# Side-chain swaps in an antibody Fv against a bacterial thermal regulator protein

The starting design was an antibody Fv that sat across a loop, neighbouring strands and a helix of its target, the bacterial lineage-specific thermal regulator protein. All structures and outcomes here were computed from models of the interface, not measured.

Target sequence: MAKSPAPALLQGTLDLLILHALQRGSLHGYAIAQTIHLLSDEVLRVEEGSLYPALYRLELDGAIAATWGLSENNRKAKYYELTRHGRRVLAAQHDTWTRLSMAVGRVLANQP

Starting design: VH: QITLKESGPTLVKPTQTLTLTCTFSGFPNELEAGRQSWIRQPPGKALEWLASIYENDTKFYNPSLKSRLTVTKDTSKNQVVLTMTNMDPVDTATYYCARLGLVFFDYWGQGTLVTVSS VL: DIQMTQSPSSLSTSVGDRVTITCRASQDVSNRLAWYQQKPGKAPKLLIYDADSLESGVASRFSGSGSGTDFTFTISSLQPEDVATYFCQQAGYIPFTFGQGTKLEIK

Predicted complex (target, then binder):
Amino acid sequence: MAKSPAPALLQGTLDLLILHALQRGSLHGYAIAQTIHLLSDEVLRVEEGSLYPALYRLELDGAIAATWGLSENNRKAKYYELTRHGRRVLAAQHDTWTRLSMAVGRVLANQP
Amino acid sequence: QITLKESGPTLVKPTQTLTLTCTFSGFPNELEAGRQSWIRQPPGKALEWLASIYENDTKFYNPSLKSRLTVTKDTSKNQVVLTMTNMDPVDTATYYCARLGLVFFDYWGQGTLVTVSS
Amino acid sequence: DIQMTQSPSSLSTSVGDRVTITCRASQDVSNRLAWYQQKPGKAPKLLIYDADSLESGVASRFSGSGSGTDFTFTISSLQPEDVATYFCQQAGYIPFTFGQGTKLEIK
């Protein structure tokens, strides 16, 4: 039996998930994707083609910062962490998502 | 009031293991409290970063000292512990505990001088 | 490891003068550079982060500029309480590394 395709991320949710994954410490890109995957009970899979452009935008916006270091495999890796600005962006996006998801839930629960 | 305080022995003999404890308080939340570092300064010399630990238990060590260093935390006691093995007279320095704000050290303890001699 | 070279190693000048200290990284560290003040027997105090951002509670006479490998720290009008040693620190690469310091004195 074929596995169902992973659901597409709603537009604009990838930034929220990246910022959430980084709120407790520094991670390199692969670890960010793995964190999102594990926390979603393996439902969400973030591909490199969407992950790294999002990381680049977040870094340009000053929401995350990067430092080069060595990974567990002794390979050069870029580690990301939240800035103070990034924590404010995370809080705002989380609040927006909470309000949106509740509103959608109310529409779906009510008779038309 | 944010405070950090280093504690441990001030005199160790060559080859012994140094254990230093940083006790911290006054941080507004666990995320800010859970990001601690160890930095040392030999008398009259530049600061040398030793290790950092994040709330998610991510750890970074200075590669030149990695085989000798262990950093751990005890969140129930608001403590971070540095262990450094095989001490040598060249390791004589003031050892600081510091909060890692982002990748810069925005709060420091007063430091503790550790002398390594026979 | 990234070597941080400060210039000058010491400086003696008068109250009210502009003070300029430079820091050179051996590799491009982007804007990931901080400046610290350390008085004798005391821990360092963070003044400037990310090359040009002033830490909260720090006097506005302190400033920083630069990116890549060349960075400048400025005190616009030296005050008596600014007698200290000043260090840069890069955070573009692990291990984090510090400059050797610039000792600032008043004539």
């Amino acid at each position: 039996m074929a596995k169902s395709p992973a659901p597409a991320l709603l537009q604009g949710t990838l930034d929220l998930l990246i910022l959430h994954a980084l709120q407790r410490g520094s991670l390199h890109g692969y670890a960010i994707a793995q964190t999102i995957h594990l926390l979603s009970d393996e439902v969400l899979r973030v591909e490199e083609g969407s992950l790294y452009p999002a990381l680049y935008r977040l870094e340009l916006d000053g929401a995350i910062a990067a430092t080069w270091g060595l990974s567990e495999n002794n390979r050069k890796a870029k580690y990301y962490e939240l800035t103070r600005h990034g924590r404010r962006v995370l809080a705002a996006q989380h609040d927006t998502w909470t309000r949106l998801s509740m509103a959608v839930g109310r529409v779906l629960a009510n008779q038309p | 009031q944010i405070t950090l305080k280093e504690s441990g022995p001030t005199l160790v003999k060559p080859t012994q293991t140094l254990t230093l404890t940083c006790t911290f308080s006054g941080f507004p939340n666990e995320l800010e409290a859970g990001r601690q570092s160890w930095i040392r300064q030999p008398p009259g010399k530049a600061l040398e970063w030793l290790a950092s630990i994040y709330e998610n238990d991510t750890k970074f060590y200075n590669p030149s000292l990695k085989s000798r260093l262990t950093v751990t935390k005890d969140t129930s006691k608001n403590q971070v512990v540095l262990t450094m093995t095989n001490m040598d007279p060249v390791d004589t320095a003031t050892y600081y505990c510091a909060r890692l704000g982002l990748v810069f050290f925005d709060y420091w303890g007063q430091g503790t001088l550790v002398t390594v001699s026979s | 490891d990234i070597q941080m070279t400060q210039s000058p190693s010491s400086l003696s000048t008068s109250v009210g003068d502009r003070v300029t200290i430079t820091c050179r990284a051996s590799q491009d560290v982007s804007n990931r550079l901080a400046w610290y003040q350390q008085k004798p027997g005391k821990a360092p105090k963070l003044l400037i982060y990310d090359a040009d951002s002033l830490e909260s509670g720090v006097a506005s006479r302190f400033s920083g500029s630069g990116s890549g490998t060349d960075f400048t720290f400025t005190i616009s009008s030296l005050q008596p309480e600014d007698v200290a040693t000043y260090f840069c620190q890069q955070a573009g690469y692990i291990p984090f590394t510090f400059g050797q310091g610039t000792k600032l004195e008043i004539k």

Binder residues carry H: for the heavy chain or L: for the light, and target residues have no prefix. Numbering runs sequentially along each chain rather than by an antibody scheme.

CDR-H2 lay along the target loop from Arg24 to Ser26. CDR-H3 reached Ala65, Glu81, Thr83 and the helix bearing Arg84 and Arg87, while CDR-L3 made backbone hydrogen bonds to the strand at Thr67 and Trp68. Each variant was compared with the parent sequence, meaning the best design up to that point.

1. H:L102T improved predicted affinity for the target. In CDR-H3, leucine had rested against Ala65, Glu81 and Thr83, whereas threonine kept only Thr83. A smaller, polar side chain may have suited this largely polar patch, although the contacts alone did not explain the gain. The swap was carried forward.

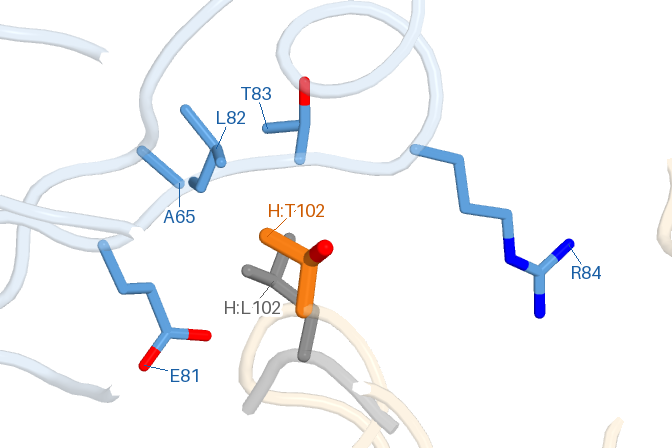
H:L102T near Ala65, Glu81 and Thr83, with the old side chain gray, the new one orange and target residues blue. Throughout, dashed lines are the polar contacts of just the one model drawn; the text goes by what most predictions agree on, which may be fewer bonds.

2. The H:L31S variant was predicted to perform on par with the parent sequence. This CDR-H1 leucine had lain against Gln23 and Arg24, while serine only grazed Arg87. The leucine's packing therefore seemed to contribute little, but with nothing gained, the parent sequence stood.

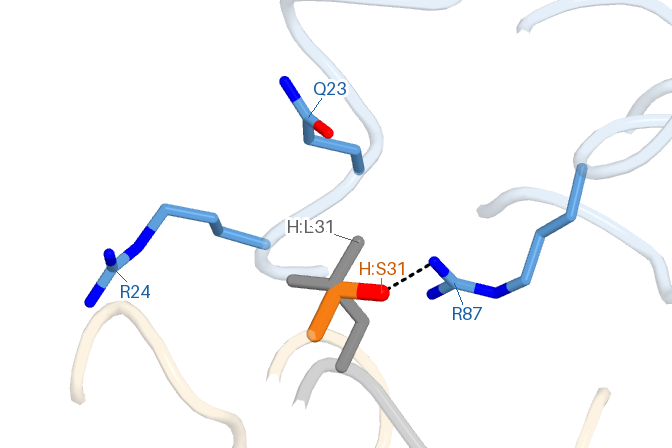
H:L31S with Gln23, Arg24 and Arg87.

3. The expected effect of H:Y54N was much weaker binding. The CDR-H2 tyrosine had covered Gly25, Ser26 and Glu81 and hydrogen-bonded to Glu81. Asparagine merely brushed the loop from Arg24 to Ser26. Although it can form hydrogen bonds, it apparently lacked the reach and broad face needed to span loop and strand. Tyrosine was kept.

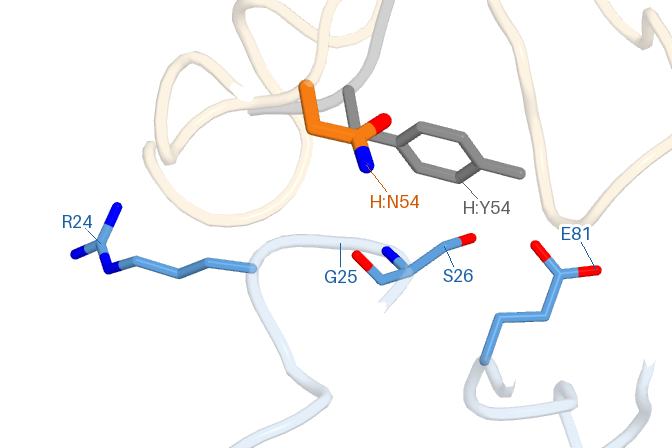
H:Y54N with Arg24, Gly25, Ser26 and Glu81.

4. L:Y93R worsened computed affinity. The CDR-L3 tyrosine had leaned on Trp68. Arginine gave up that contact and brought a positive charge close to Lys76, so lost packing, repulsion or both could have been responsible. The swap was dropped.

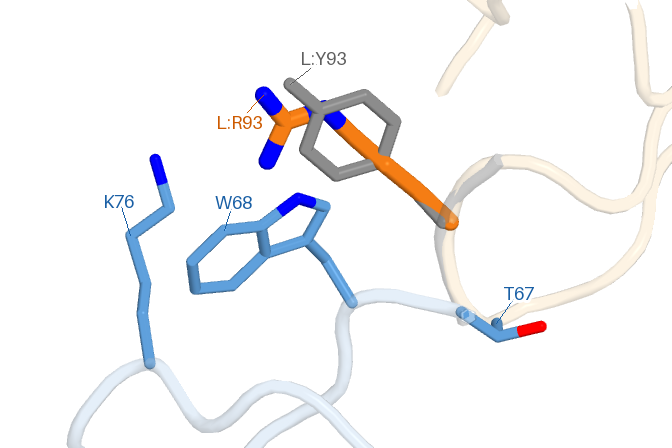
L:Y93R beside Thr67, Trp68 and Lys76.

5. In the models, the H:D106L variant did about as well as the parent sequence. The CDR-H3 aspartate had formed a salt bridge with Arg84, which leucine hardly reached, and H:Leu31 also lost its contact with Gln23. Salt bridges often yield little net benefit because both charges must shed water to pair, and that may have applied here. Aspartate stayed.

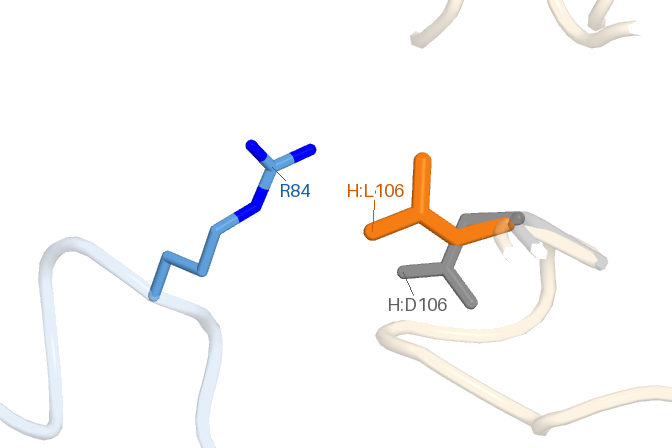
H:D106L beside Arg84.

6. Together, H:E30L and H:F60S were expected to weaken binding greatly. H:Glu30 in CDR-H1 had held no consistent contact, while H:Phe60 in CDR-H2 had packed against Ser26 and Tyr79. The variant could not be placed reliably on the target, so its contacts were unknown. Loss of the aromatic ring was a plausible cause, but neither swap was tried alone. Both were discarded.

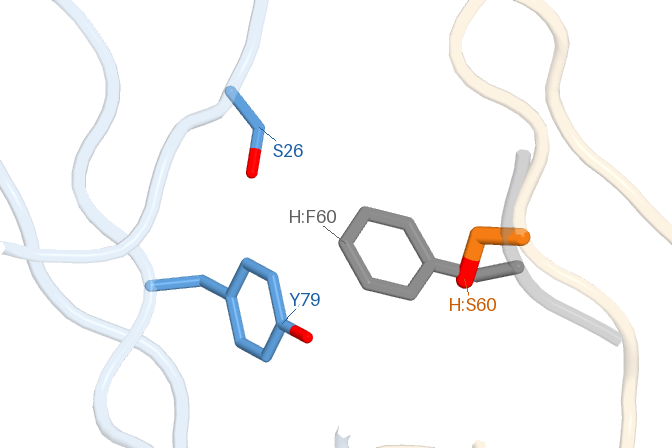
H:F60S with Ser26 and Tyr79.

7. H:T58R lowered predicted affinity. Like threonine at this CDR-H2 position, arginine hydrogen-bonded to the Ser26 backbone, and it added packing against Tyr79. However, H:Glu55 lost a backbone hydrogen bond with Arg24, and H:Thr102 came away from Thr83. Fitting the long side chain seemed to cost more elsewhere than it gained locally, and threonine was retained.

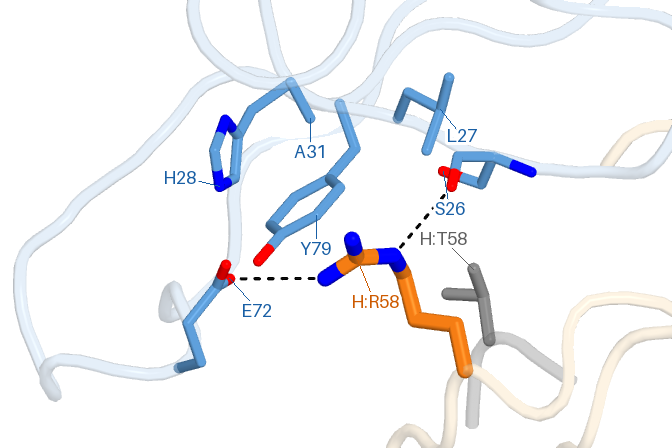
H:T58R among target residues including Ser26, Leu27 and Tyr79.

8. The L:Y93T variant was modelled as roughly level with the parent sequence. Threonine lay against Trp68, as tyrosine had. An aromatic ring thus appeared unnecessary here, suggesting that arginine had suffered from its charge or its failure to pack. The parent sequence was unchanged.

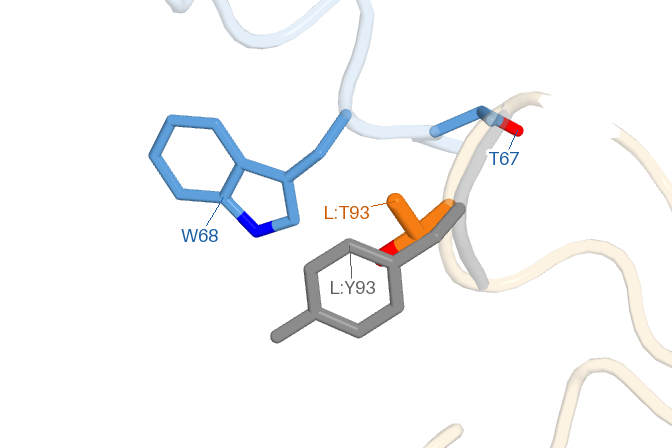
L:Y93T beside Thr67 and Trp68.

9. The predicted effect of H:E55L was much stronger binding. The CDR-H2 glutamate had met Arg24 through packing, a salt bridge and a hydrogen bond between backbones. Leucine preserved all but the salt bridge. Elsewhere, H:Glu32 gained a salt bridge with Arg87, and H:Arg35 lost one with Glu81. Leucine may have matched the hydrocarbon stem of Arg24 without the cost of partly burying a charge, though the rearranged pairings could also have helped. This variant became the parent sequence.

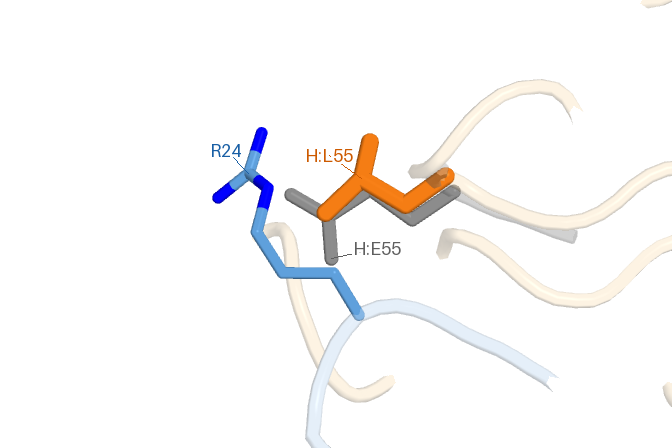
H:E55L beside Arg24.

10. Combining H:G101W with H:D106Y sharply worsened computed affinity. In CDR-H3, glycine had only skimmed Arg87, whereas tryptophan pressed against Thr83, Arg84 and Arg87. Tyrosine replaced the aspartate's salt bridge to Arg84 with packing. H:Thr102 gained a backbone hydrogen bond to Glu81, while H:Val103 lost its packing there. Two large rings may have crowded this charged surface without compensating its arginines, but their separate effects were unresolved. Neither was kept.

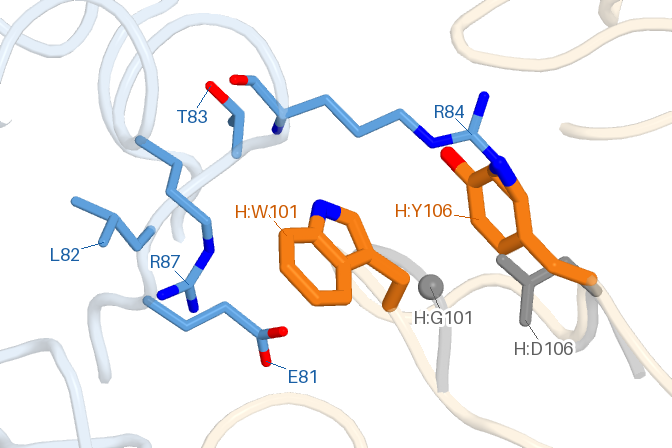
H:G101W and H:D106Y with Glu81, Thr83, Arg84 and Arg87.

11. The L:Y49Q variant was predicted to perform worse than the parent sequence. Both side chains at this framework position made only glancing contact with Arg84. H:Arg35 regained its salt bridge with Glu81, but H:Thr102 lost a hydrogen bond to the Leu82 backbone. Direct contacts did not explain the decline, although tyrosine may have helped to position CDR-H3. It was left in place.

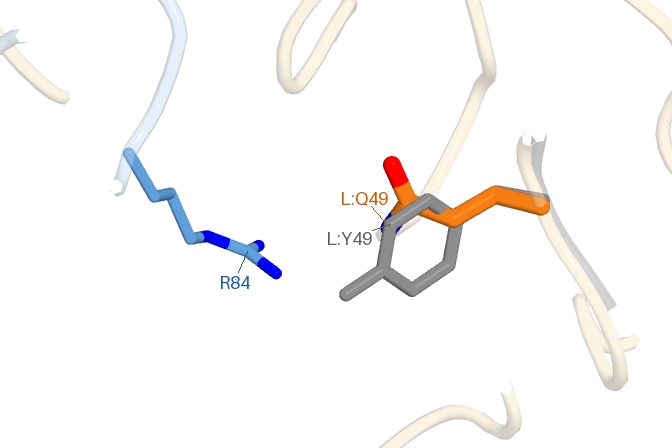
L:Y49Q beside Arg84.

12. With L:I94M, binding was expected to be neither stronger nor weaker. Both residues packed against Thr67 and Gly69 and kept the main-chain hydrogen bond with Trp68. Since that bond needs no particular side chain, this CDR-L3 position plausibly had room for another hydrophobic shape. Isoleucine remained.

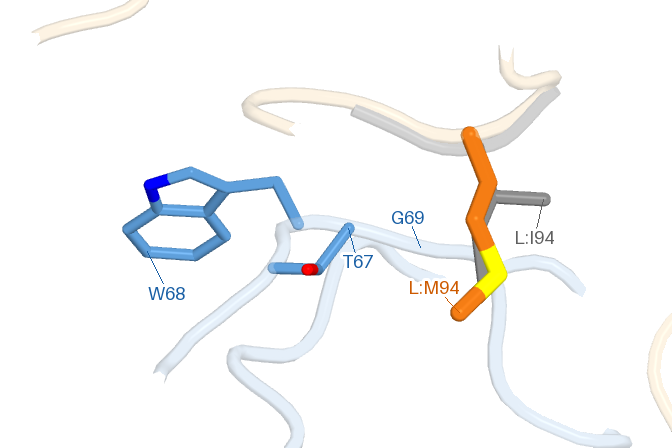
L:I94M along Thr67, Trp68 and Gly69.

13. H:T102H with L:I94Y maintained predicted affinity. Histidine still touched Thr83 but lacked threonine's packing against Glu81 and its hydrogen bond to the Leu82 backbone. Meanwhile, H:Gly101 gained a backbone hydrogen bond to Arg87. Tyrosine reproduced the isoleucine's contacts from Thr67 to Gly69. The swaps could each have been neutral or could have offset one another, and neither was adopted.

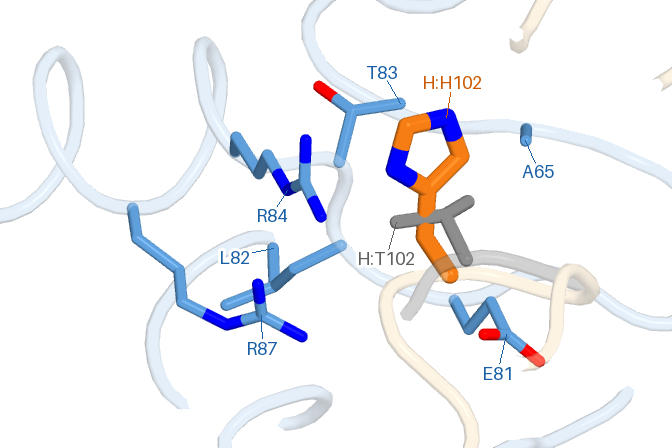
H:T102H with Glu81, Leu82, Thr83 and Arg87.

14. The variant carrying H:G101D and H:V103G outperformed the parent sequence in the models. Where glycine had scarcely reached Arg87, H:Asp101 formed salt bridges with both Arg84 and Arg87, despite lying near the like charge of Glu81. H:Gly103 gave up valine's packing and backbone hydrogen bond to Glu81. H:Thr102 gained a backbone bond to Glu81 and contact with Ala65 while losing its bond to Leu82, and H:Arg35 paired with Glu81 again. Matching the helix's positive charge probably helped, and glycine may have let CDR-H3 settle, but neither swap could be credited alone. Both were carried forward.

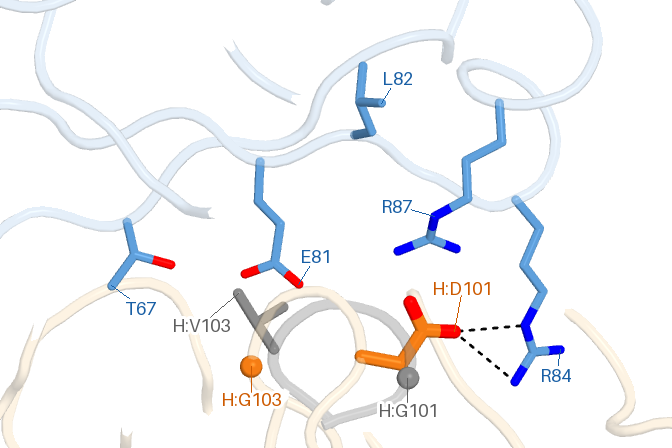
H:G101D and H:V103G with Glu81, Leu82, Arg84 and Arg87.

15. H:E32D was expected to leave binding about the same. The CDR-H1 glutamate had formed a salt bridge with Arg87, whereas aspartate, one carbon shorter, made no lasting contact. That bridge may have been dispensable because H:Asp101 also paired with Arg87. Glutamate was retained.

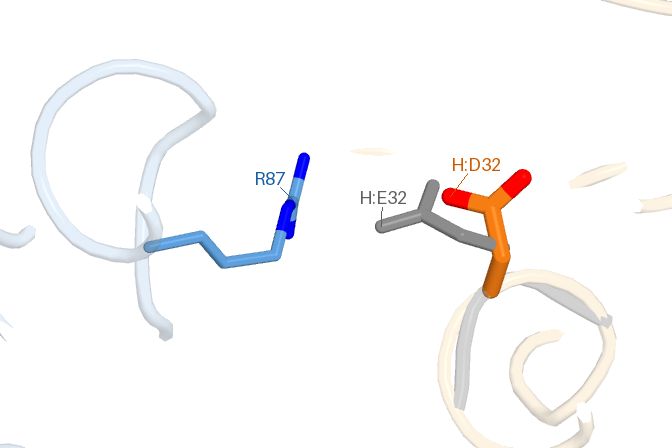
H:E32D beside Arg87.

16. L:Y93F maintained computed affinity. Phenylalanine rested against Trp68 just as tyrosine had, so the hydroxyl seemed to add little. This agreed with the threonine variant, in which another uncharged side chain had preserved the contact. The parent sequence stood.

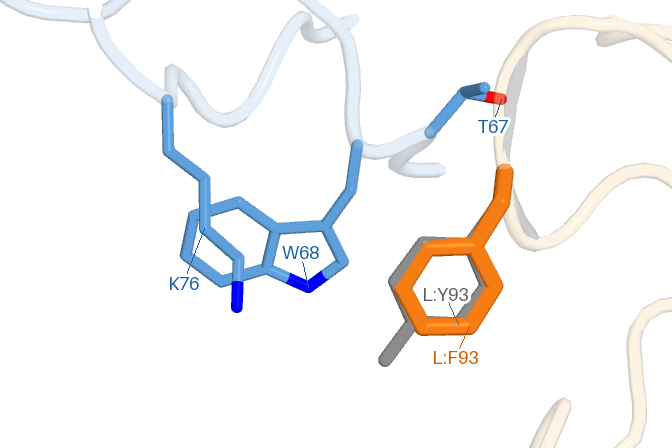
L:Y93F with Thr67, Trp68 and Lys76.

17. The H:Y54A variant was predicted to fare worse than the parent sequence. Alanine only grazed Arg24 and Gly25, losing tyrosine's packing and its hydrogen bond to Glu81, and H:Phe60 lost contact with Ser26. As with asparagine, a small side chain apparently could not fill the space between loop and strand. Tyrosine stayed.

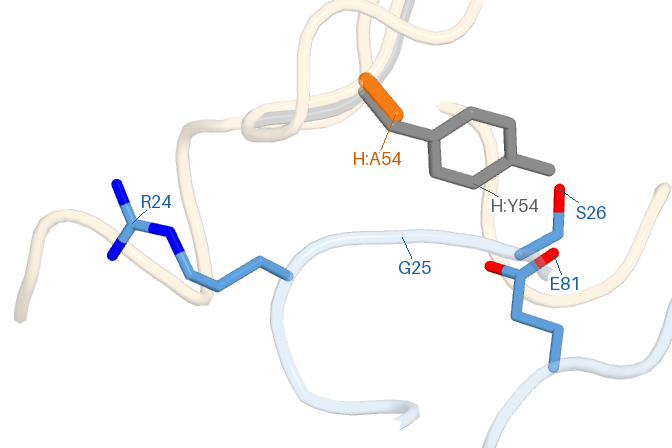
H:Y54A with Arg24, Gly25, Ser26 and Glu81.

The best design overall was variant 14, which carried H:L102T, H:E55L, H:G101D and H:V103G. Its predicted binding ranked far above that of the starting design, and its interface was modelled with confidence.

Final design: VH: QITLKESGPTLVKPTQTLTLTCTFSGFPNELEAGRQSWIRQPPGKALEWLASIYLNDTKFYNPSLKSRLTVTKDTSKNQVVLTMTNMDPVDTATYYCARLDTGFFDYWGQGTLVTVSS VL: DIQMTQSPSSLSTSVGDRVTITCRASQDVSNRLAWYQQKPGKAPKLLIYDADSLESGVASRFSGSGSGTDFTFTISSLQPEDVATYFCQQAGYIPFTFGQGTKLEIK

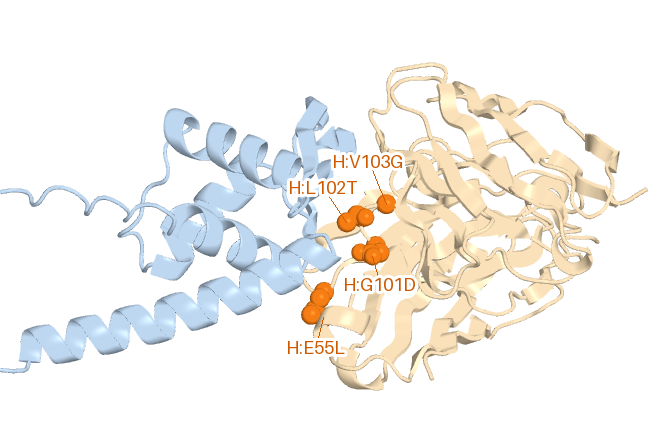
The whole final complex, with the target pale blue, the binder pale orange and side chains that differ from the start as orange spheres.

Against this target, the predictions favored close packing by CDR-H2 along the loop from Arg24 to Ser26. Tyrosine was preferred at H:54, where it also reached Glu81, and leucine was preferred to glutamate at H:55, even opposite an arginine. Compact H:Thr58 did better than arginine, and H:Phe60 seemed worth keeping, though its evidence came from a double swap. At the helix, the models favored small or polar CDR-H3 residues: threonine over leucine at H:102, and an aspartate at H:101 facing Arg84 and Arg87, together with glycine at H:103. Along Thr67 to Gly69, CDR-L3 made backbone hydrogen bonds and tolerated several uncharged side chains at L:93 and L:94, all of which preserved the packing.

The predictions argued against shrinking H:Tyr54, placing a positive charge near Lys76, putting large aromatics at both H:101 and H:106, and replacing framework L:Tyr49 with glutamine.